The binder covers a mostly helical surface on a histidine kinase from Bacillaceae, where nonpolar side chains lie among polar and charged ones. It is a nanobody, with three variable loops (CDR1, CDR2 and CDR3) on a supporting framework, and residues are numbered sequentially along each chain. Nothing here is measured in a laboratory: structures and outcomes alike are computed predictions.

Target sequence: MANIDQIREWKQTVYPVLASKVEEFHLIGYDTATIEEVWECLIAKLERKKEVYKLHQLVAAIFNLSVNEYMNWLTISAYTGPNSLESNILLGSEEEK

Starting binder: QVQLVESGGGLVQAGGSLRLSCAASGFSVDVFVAYWYRQAPGKEREWVAAIVLGADIPEYADSVKGRFTISRDNAKNTVYLQMNSLKPEDTAVYYCYVLNGGSYWGQGTQVTVSA

The predicted pose of the binder on its target:
Amino acid sequence: MANIDQIREWKQTVYPVLASKVEEFHLIGYDTATIEEVWECLIAKLERKKEVYKLHQLVAAIFNLSVNEYMNWLTISAYTGPNSLESNILLGSEEEK
Amino acid sequence: QVQLVESGGGLVQAGGSLRLSCAASGFSVDVFVAYWYRQAPGKEREWVAAIVLGADIPEYADSVKGRFTISRDNAKNTVYLQMNSLKPEDTAVYYCYVLNGGSYWGQGTQVTVSA
């Protein structure tokens, strides 16, 4: 059974792969990328796909995560994510009908 | 430069065993995942086994689970595939594949299982 809770338990197992990806992003000019941001970007991608089969596939997904995907996610998170509550936009209006 | 050299292939009777080796050289960073793939004549290359290095967690395709074992020897920088209870359907060229800052394929080793 592949679910997000199981994938989150693998974070420590794949931590070296995450570190390598972040270093890759730093080398191409994205100096502010962090392991936490890359991890959450990956998690969001996997949640939308609702597909996680095996650990080696998680490693490959991290390895293949592009800077374009990361930047797109970062942009979307700035407009619609939890941190928009306090930074630029009051998100509390989501309680509509 | 990363180089992968497979060995250990050959001809074997059904029910027999072979052990494949993939010797790796030239790594500048630790290998993250090592794989075995195979390709039978006229078919697409298919995944057989993987080992996630560091955690040392093996994973297998359903067709080989219980018969094949992937492992590695860190001291020799070598990945193995122990193949037991071989079947004619296992006949293929077997390829080592490694994810390590880039992706690398070996040249393959032939395994032929006679009935």

At the outset, the binder's Phe32 rests on target Pro16, Val17 and Ser20. Binder Tyr35, Trp47, Ala50, Val52, Ile57 and Glu59 gather around target Lys54, Leu55 and His56, while binder Val33 and Leu99 meet target Val59, Ala60 and Phe63. Each variant is made from, and compared with, the best design so far, called the incumbent.

The first variant, with valine 31 to threonine, valine 52 to isoleucine and asparagine 100 to arginine, is predicted to bind the target worse. Of the original residues only Val52, in CDR2, makes steady contact, against target Leu55, His56 and Val59. The variant has no reliable modelled pose, so contacts cannot explain the loss.

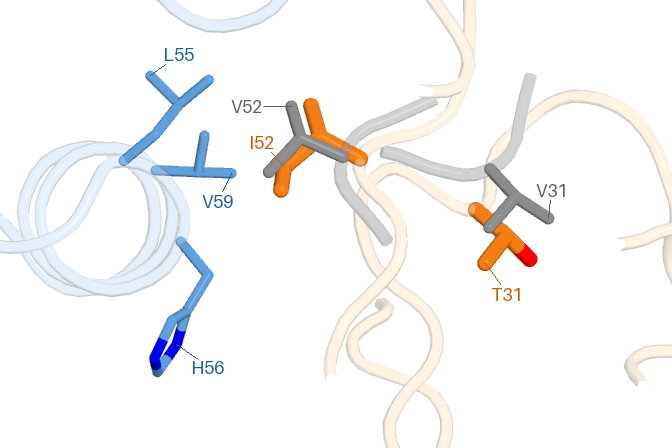
Valine 52 to isoleucine and valine 31 to threonine are shown with target Leu55, His56 and Val59, with old side chains gray, new ones orange and target residues blue. Dashes in these pictures mark polar contacts in a single prediction; the discussion ignores those that don't recur across predictions.

If the binder acquires phenylalanine 32 to tyrosine, valine 33 to phenylalanine, glutamate 59 to threonine and glycine 102 to serine, the complex is expected to be less stable. Glu59 in CDR2 hydrogen-bonds to the backbone of target Leu55 and His56, which a short threonine may not reach. That is conjecture, since four residues change and the variant cannot be placed with confidence.

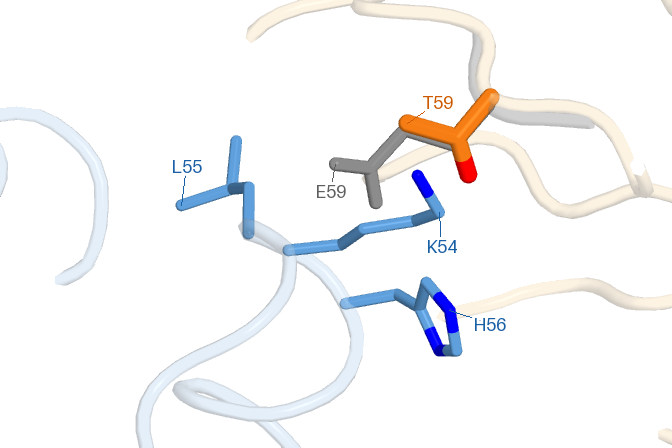
Glutamate 59 to threonine is overlaid on the earlier pose beside target Lys54, Leu55 and His56.

With phenylalanine 32 to leucine and valine 52 to isoleucine, the binder likely ranks below the incumbent. Leucine offers less surface than the CDR1 ring that covers target Pro16, Val17 and Ser20, but no dependable pose emerges to test that explanation. The starting design stays in place.

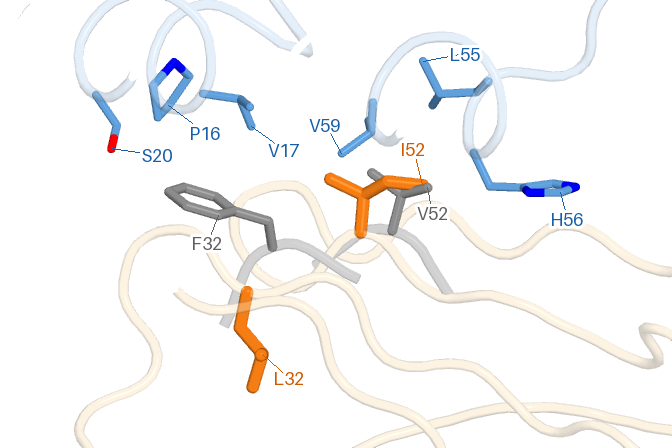
Valine 52 to isoleucine and phenylalanine 32 to leucine appear with target Pro16, Val17, Ser20, Leu55, His56 and Val59.

The variant combining valine 52 to isoleucine, glycine 54 to methionine and asparagine 100 to arginine may well bind more tightly in the prediction, and it becomes the incumbent. Ile52 keeps the partners valine had. Where glycine made no steady contact, Met54 in CDR2 lays a flexible nonpolar chain on target Pro16 and Val17. Arg100 in CDR3 grazes target Phe63, and binder Leu99 adds contact with target Val59. The other two substitutions also appeared in the first variant, so methionine is a plausible source of the gain, though it is not tested alone.

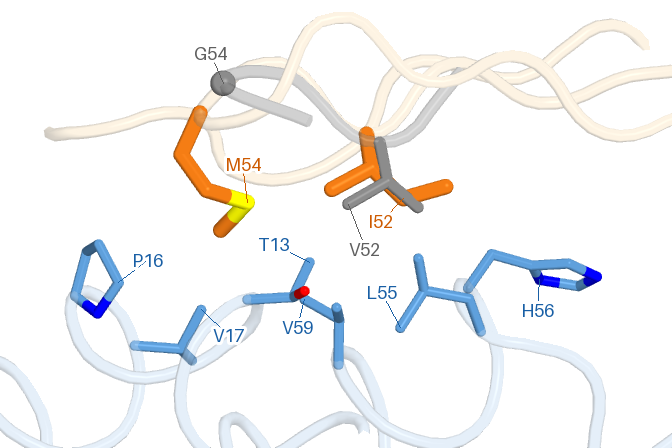
Valine 52 to isoleucine and glycine 54 to methionine are shown with target Thr13, Pro16, Val17, Leu55, His56 and Val59.

The tyrosine 35 to isoleucine and alanine 55 to serine variant is computed to bind worse. Ile35 still touches target His56 but cannot form the hydrogen bond that tyrosine made. Binder Glu59 trades its packing against that histidine for another hydrogen bond, and serine, like alanine, only brushes target Thr13. The loss of tyrosine's ring and hydroxyl is the likelier cause.

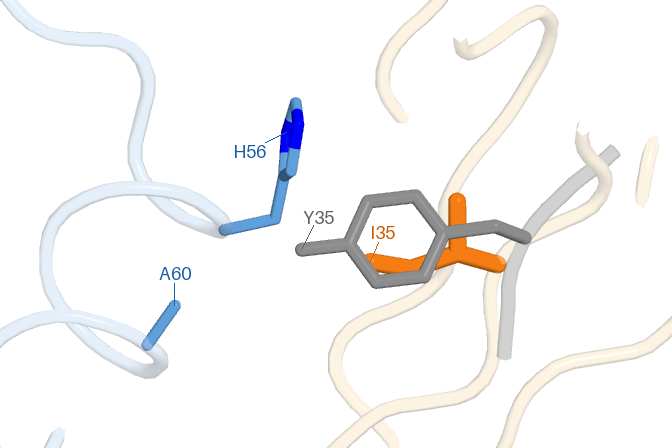
Tyrosine 35 to isoleucine is drawn beside target His56 and Ala60.

Should the binder take on valine 33 to threonine and tyrosine 35 to valine, the predicted complex is far less stable. Its pose is uncertain. In the incumbent these CDR1 residues meet target Val59 and His56, respectively, so the pair may both put a hydroxyl against a nonpolar surface and strip the histidine of an aromatic partner.

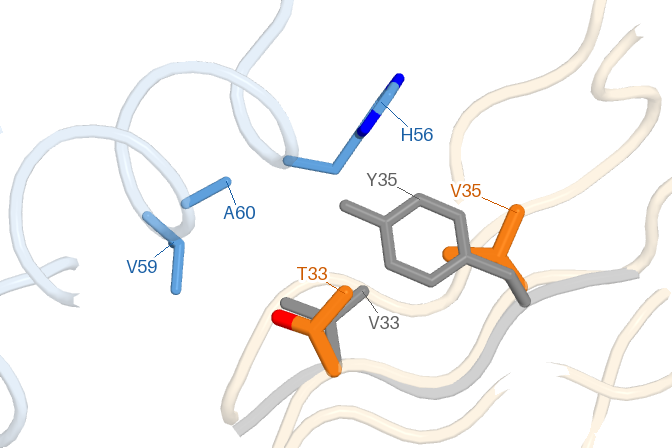
Valine 33 to threonine and tyrosine 35 to valine are overlaid on the earlier pose near target His56, Val59 and Ala60.

Carrying phenylalanine 32 to tryptophan, isoleucine 57 to valine, arginine 100 to glutamate and glycine 101 to isoleucine, the binder likely ranks alongside the incumbent, which is retained. Phe32 by now lies on target Val17, Ser20 and Phe63, and the larger tryptophan adds Pro16. Val57 still meets target Leu55, binder positions 100 and 101 still only skim target Phe63, and binder Leu99 loses target Val59. Small gains and losses may cancel.

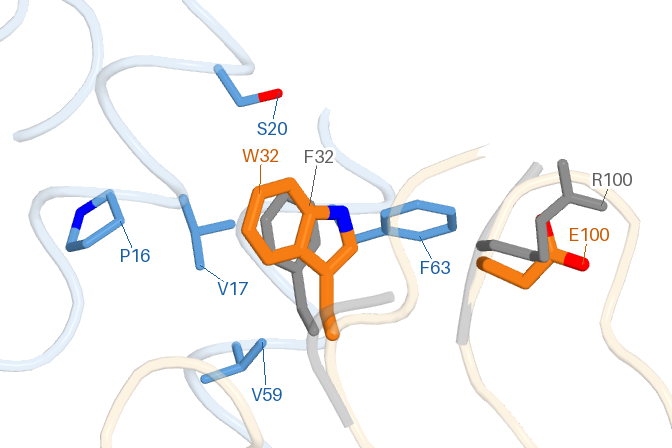
Phenylalanine 32 to tryptophan and arginine 100 to glutamate appear with target Pro16, Val17, Ser20, Val59 and Phe63.

Together, glutamate 59 to isoleucine, arginine 100 to leucine and glycine 101 to threonine may well leave predicted binding far weaker. No trustworthy pose results. The two CDR3 residues had only marginal contact, so suspicion falls on position 59, where a hydrocarbon side chain cannot accept hydrogen bonds from the backbone of target Leu55 and His56.

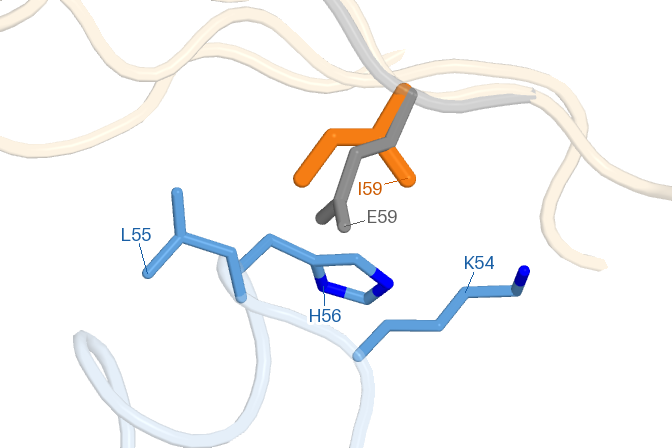
Glutamate 59 to isoleucine is overlaid on the earlier pose beside target Lys54, Leu55 and His56.

The methionine 54 to lysine and isoleucine 57 to tyrosine variant is predicted to bind far worse. Its placement is unresolved, but both CDR2 positions had nonpolar partners. Lysine would bring a charge toward target Pro16 and Val17, and tyrosine might crowd target Leu55.

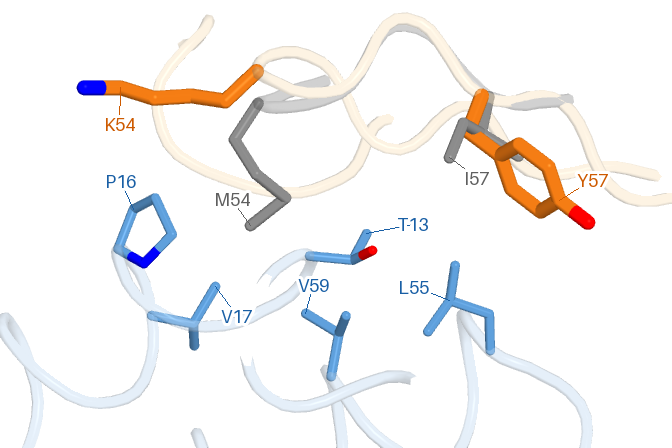
Methionine 54 to lysine and isoleucine 57 to tyrosine are shown with target Thr13, Pro16, Val17, Leu55 and Val59.

Assuming the binder acquires phenylalanine 32 to methionine and leucine 99 to valine, the modelled complex is far less stable. Phe32 and Leu99 both touch target Phe63, and Leu99 also covers target Val59 and Ala60. Trimming both may leave that patch poorly covered, though there is no firm pose to confirm it.

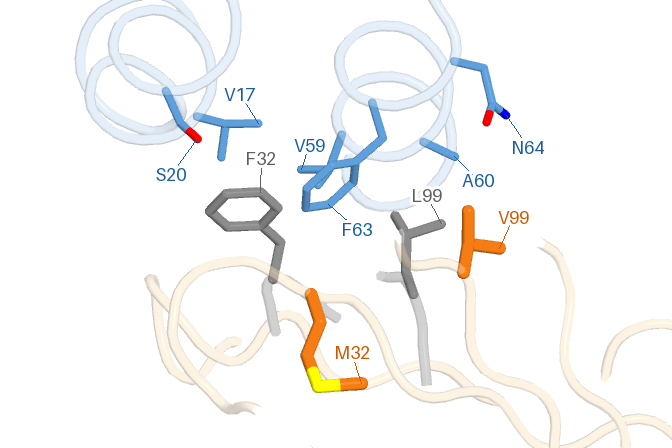
Phenylalanine 32 to methionine and leucine 99 to valine appear with target Val17, Ser20, Val59, Ala60, Phe63 and Asn64.

With phenylalanine 32 to tyrosine, alanine 55 to serine and glutamate 59 to aspartate, the binder likely ranks far below the incumbent and has no settled pose. Aspartate keeps the charge but is one carbon shorter, perhaps too short to reach the backbone of target Leu55 and His56. The hydroxyls added at binder positions 32 and 55 could also contribute.

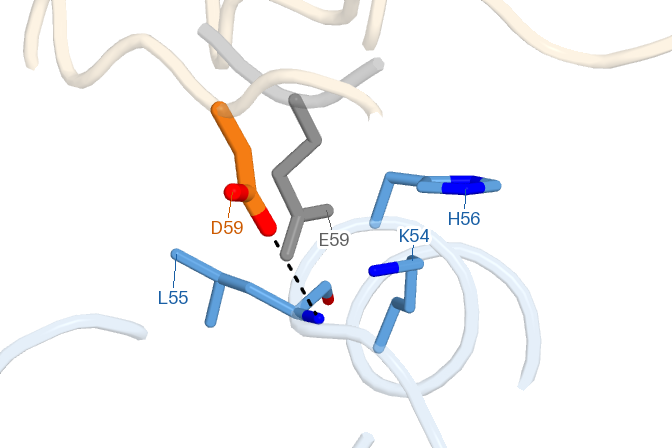
Glutamate 59 to aspartate is drawn beside target Lys54, Leu55 and His56.

The variant with valine 31 to threonine, valine 33 to isoleucine, alanine 55 to leucine and leucine 99 to glutamate may well bind more tightly in the model, and all four substitutions are carried forward. Binder Leu55 spreads over target Thr13, Val14, Pro16 and Val17, where alanine only brushed Thr13. Ile33 extends from target Val59 to His56 and Ala60, while Glu99 gives up leucine's packing and merely grazes target Asn64. Thr31 makes no steady contact.

Elsewhere, binder Phe32 leaves target Val17 and Ser20, and Tyr35 loses its hydrogen bond to target His56 as Glu59 gains one. The new nonpolar packing seems to outweigh the losses, and that tyrosine hydrogen bond appears dispensable here.

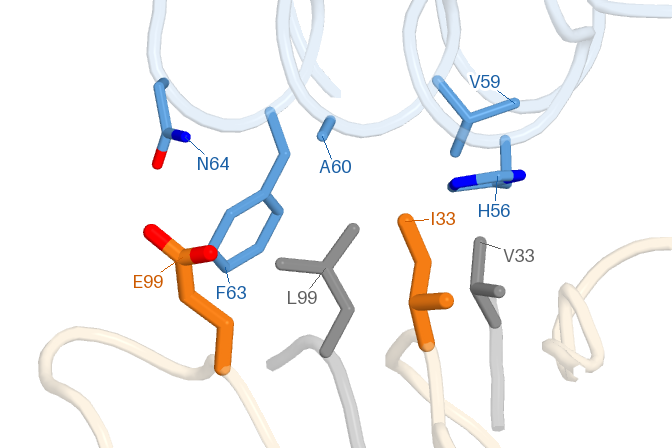
Valine 33 to isoleucine and leucine 99 to glutamate are shown with target His56, Val59, Ala60, Phe63 and Asn64.

The leucine 55 to aspartate and isoleucine 57 to leucine variant is expected to bind far worse, and it cannot be positioned reliably. Aspartate would put a carboxylate, which is costly to remove from water, against target Val14, Pro16 and Val17. That looks more disruptive than reshaping the side chain that touches target Leu55, although the two effects are not separated.

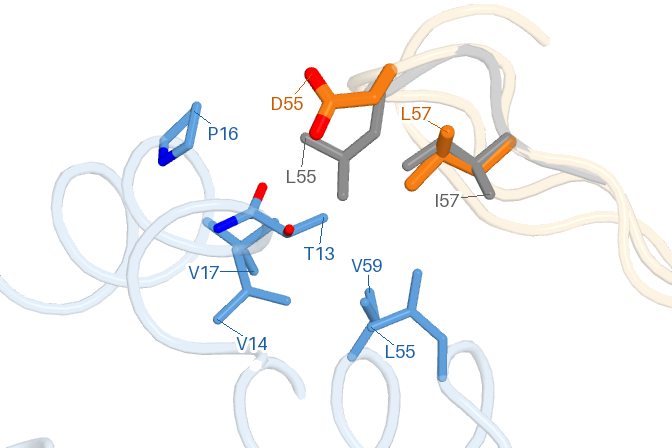
Leucine 55 to aspartate and isoleucine 57 to leucine are overlaid on the earlier pose near target Thr13, Val14, Pro16, Val17, Leu55 and Val59.

Once the binder acquires valine 29 to isoleucine and glycine 102 to aspartate, the predicted complex is far more stable, making this the new incumbent. Neither position has steady target contact before or after. Binder Arg100, however, now hydrogen-bonds to target Ser20 and lies against Phe63. The substitutions may act indirectly, by adjusting the CDR1 and CDR3 loops.

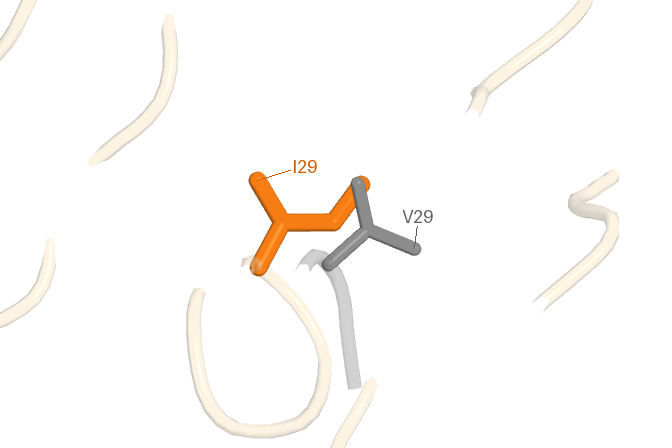
Valine 29 to isoleucine is shown with no target residue close enough to draw.

With methionine 54 to histidine and arginine 100 to valine, the binder likely ranks far below the incumbent. Met54 at this stage spans target Pro16, Val17, Ser20 and Phe63, whereas histidine reaches only the first two. Val100 retains neither of arginine's contacts. Both changes withdraw from target Ser20 and Phe63, which probably explains the loss.

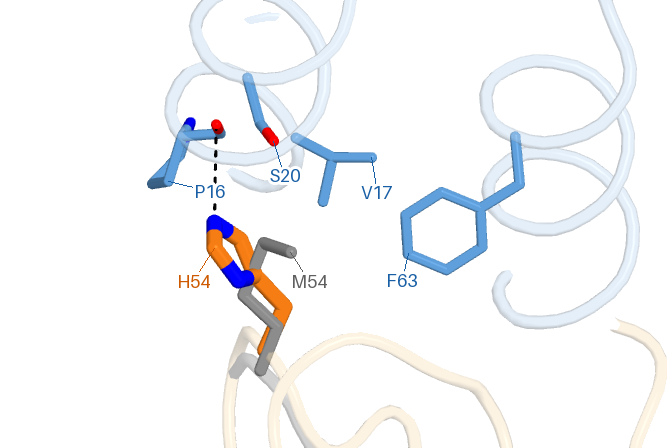
Methionine 54 to histidine appears with target Pro16, Val17, Ser20 and Phe63.

The threonine 31 to leucine and arginine 100 to tyrosine variant may well bind less tightly, by prediction. Position 31 just skims target Phe63 with either residue. Tyr100 has no steady contact, forfeiting the hydrogen bond to target Ser20 and the packing against Phe63, and binder Met54 also loses Ser20. Bulk and a hydroxyl apparently do not replace arginine's long, flexible reach.

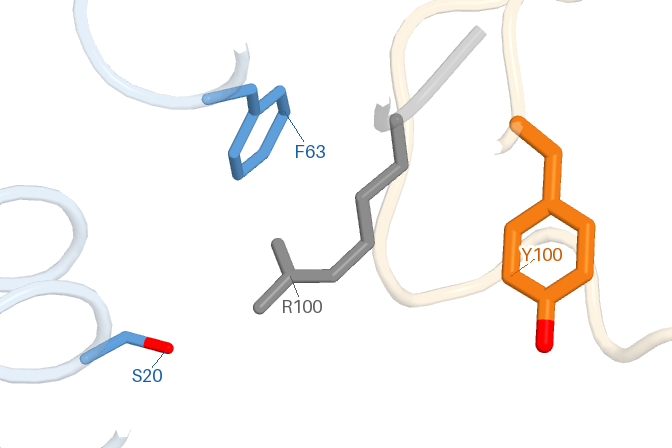
Arginine 100 to tyrosine is drawn beside target Ser20 and Phe63.

The phenylalanine 32 to lysine and serine 103 to glycine variant is predicted to bind better and replaces the incumbent. Phe32 no longer has steady target contact, so its removal sacrifices no packing, and neither Lys32 nor either residue at 103 engages the target. Binder Arg100 gains a salt bridge with target Glu24, perhaps because the loops settle differently.

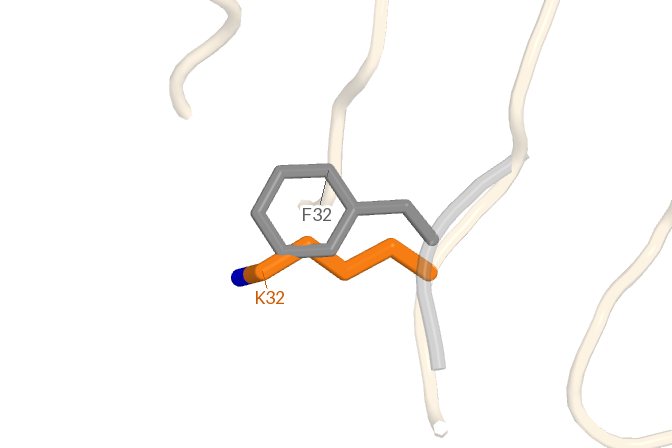
Phenylalanine 32 to lysine is shown with no target residue near enough to draw.

This last variant is the best overall, with a confidently modelled interface and predicted binding far better than that of the starting design.

Final binder: QVQLVESGGGLVQAGGSLRLSCAASGFSIDTKIAYWYRQAPGKEREWVAAIILMLDIPEYADSVKGRFTISRDNAKNTVYLQMNSLKPEDTAVYYCYVERGDGYWGQGTQVTVSA

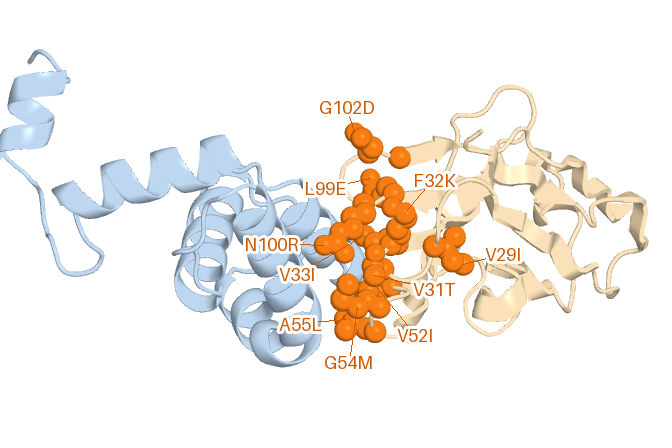
The whole final complex is shown with the target pale blue, the binder pale orange and side chains that differ from the start as orange spheres.

The predictions favor nonpolar cover for two patches of this target. Binder Met54 and Leu55 lie over target Pro16 and Val17, while binder Ile33, Ile52 and Ile57 cover the stretch formed by target Leu55, Val59, Ala60 and Phe63. Target His56 is surrounded by binder residues including the aromatic Tyr35 and Trp47, and Glu59 hydrogen-bonds to it and to the neighboring backbone. At binder position 100, once the loops bring it within reach, arginine suits target Ser20, Glu24 and Phe63 together.

The same predictions argue against charge at binder positions 54 and 55, a small aliphatic residue at 35, a shorter or nonpolar residue at 59, and replacing Arg100 after it has engaged. These preferences are inferred from combined substitutions. Binder positions 32 and 99 show how much they depend on context: both begin as nonpolar contacts, and both end as charged residues in a design whose packing is supplied by other side chains.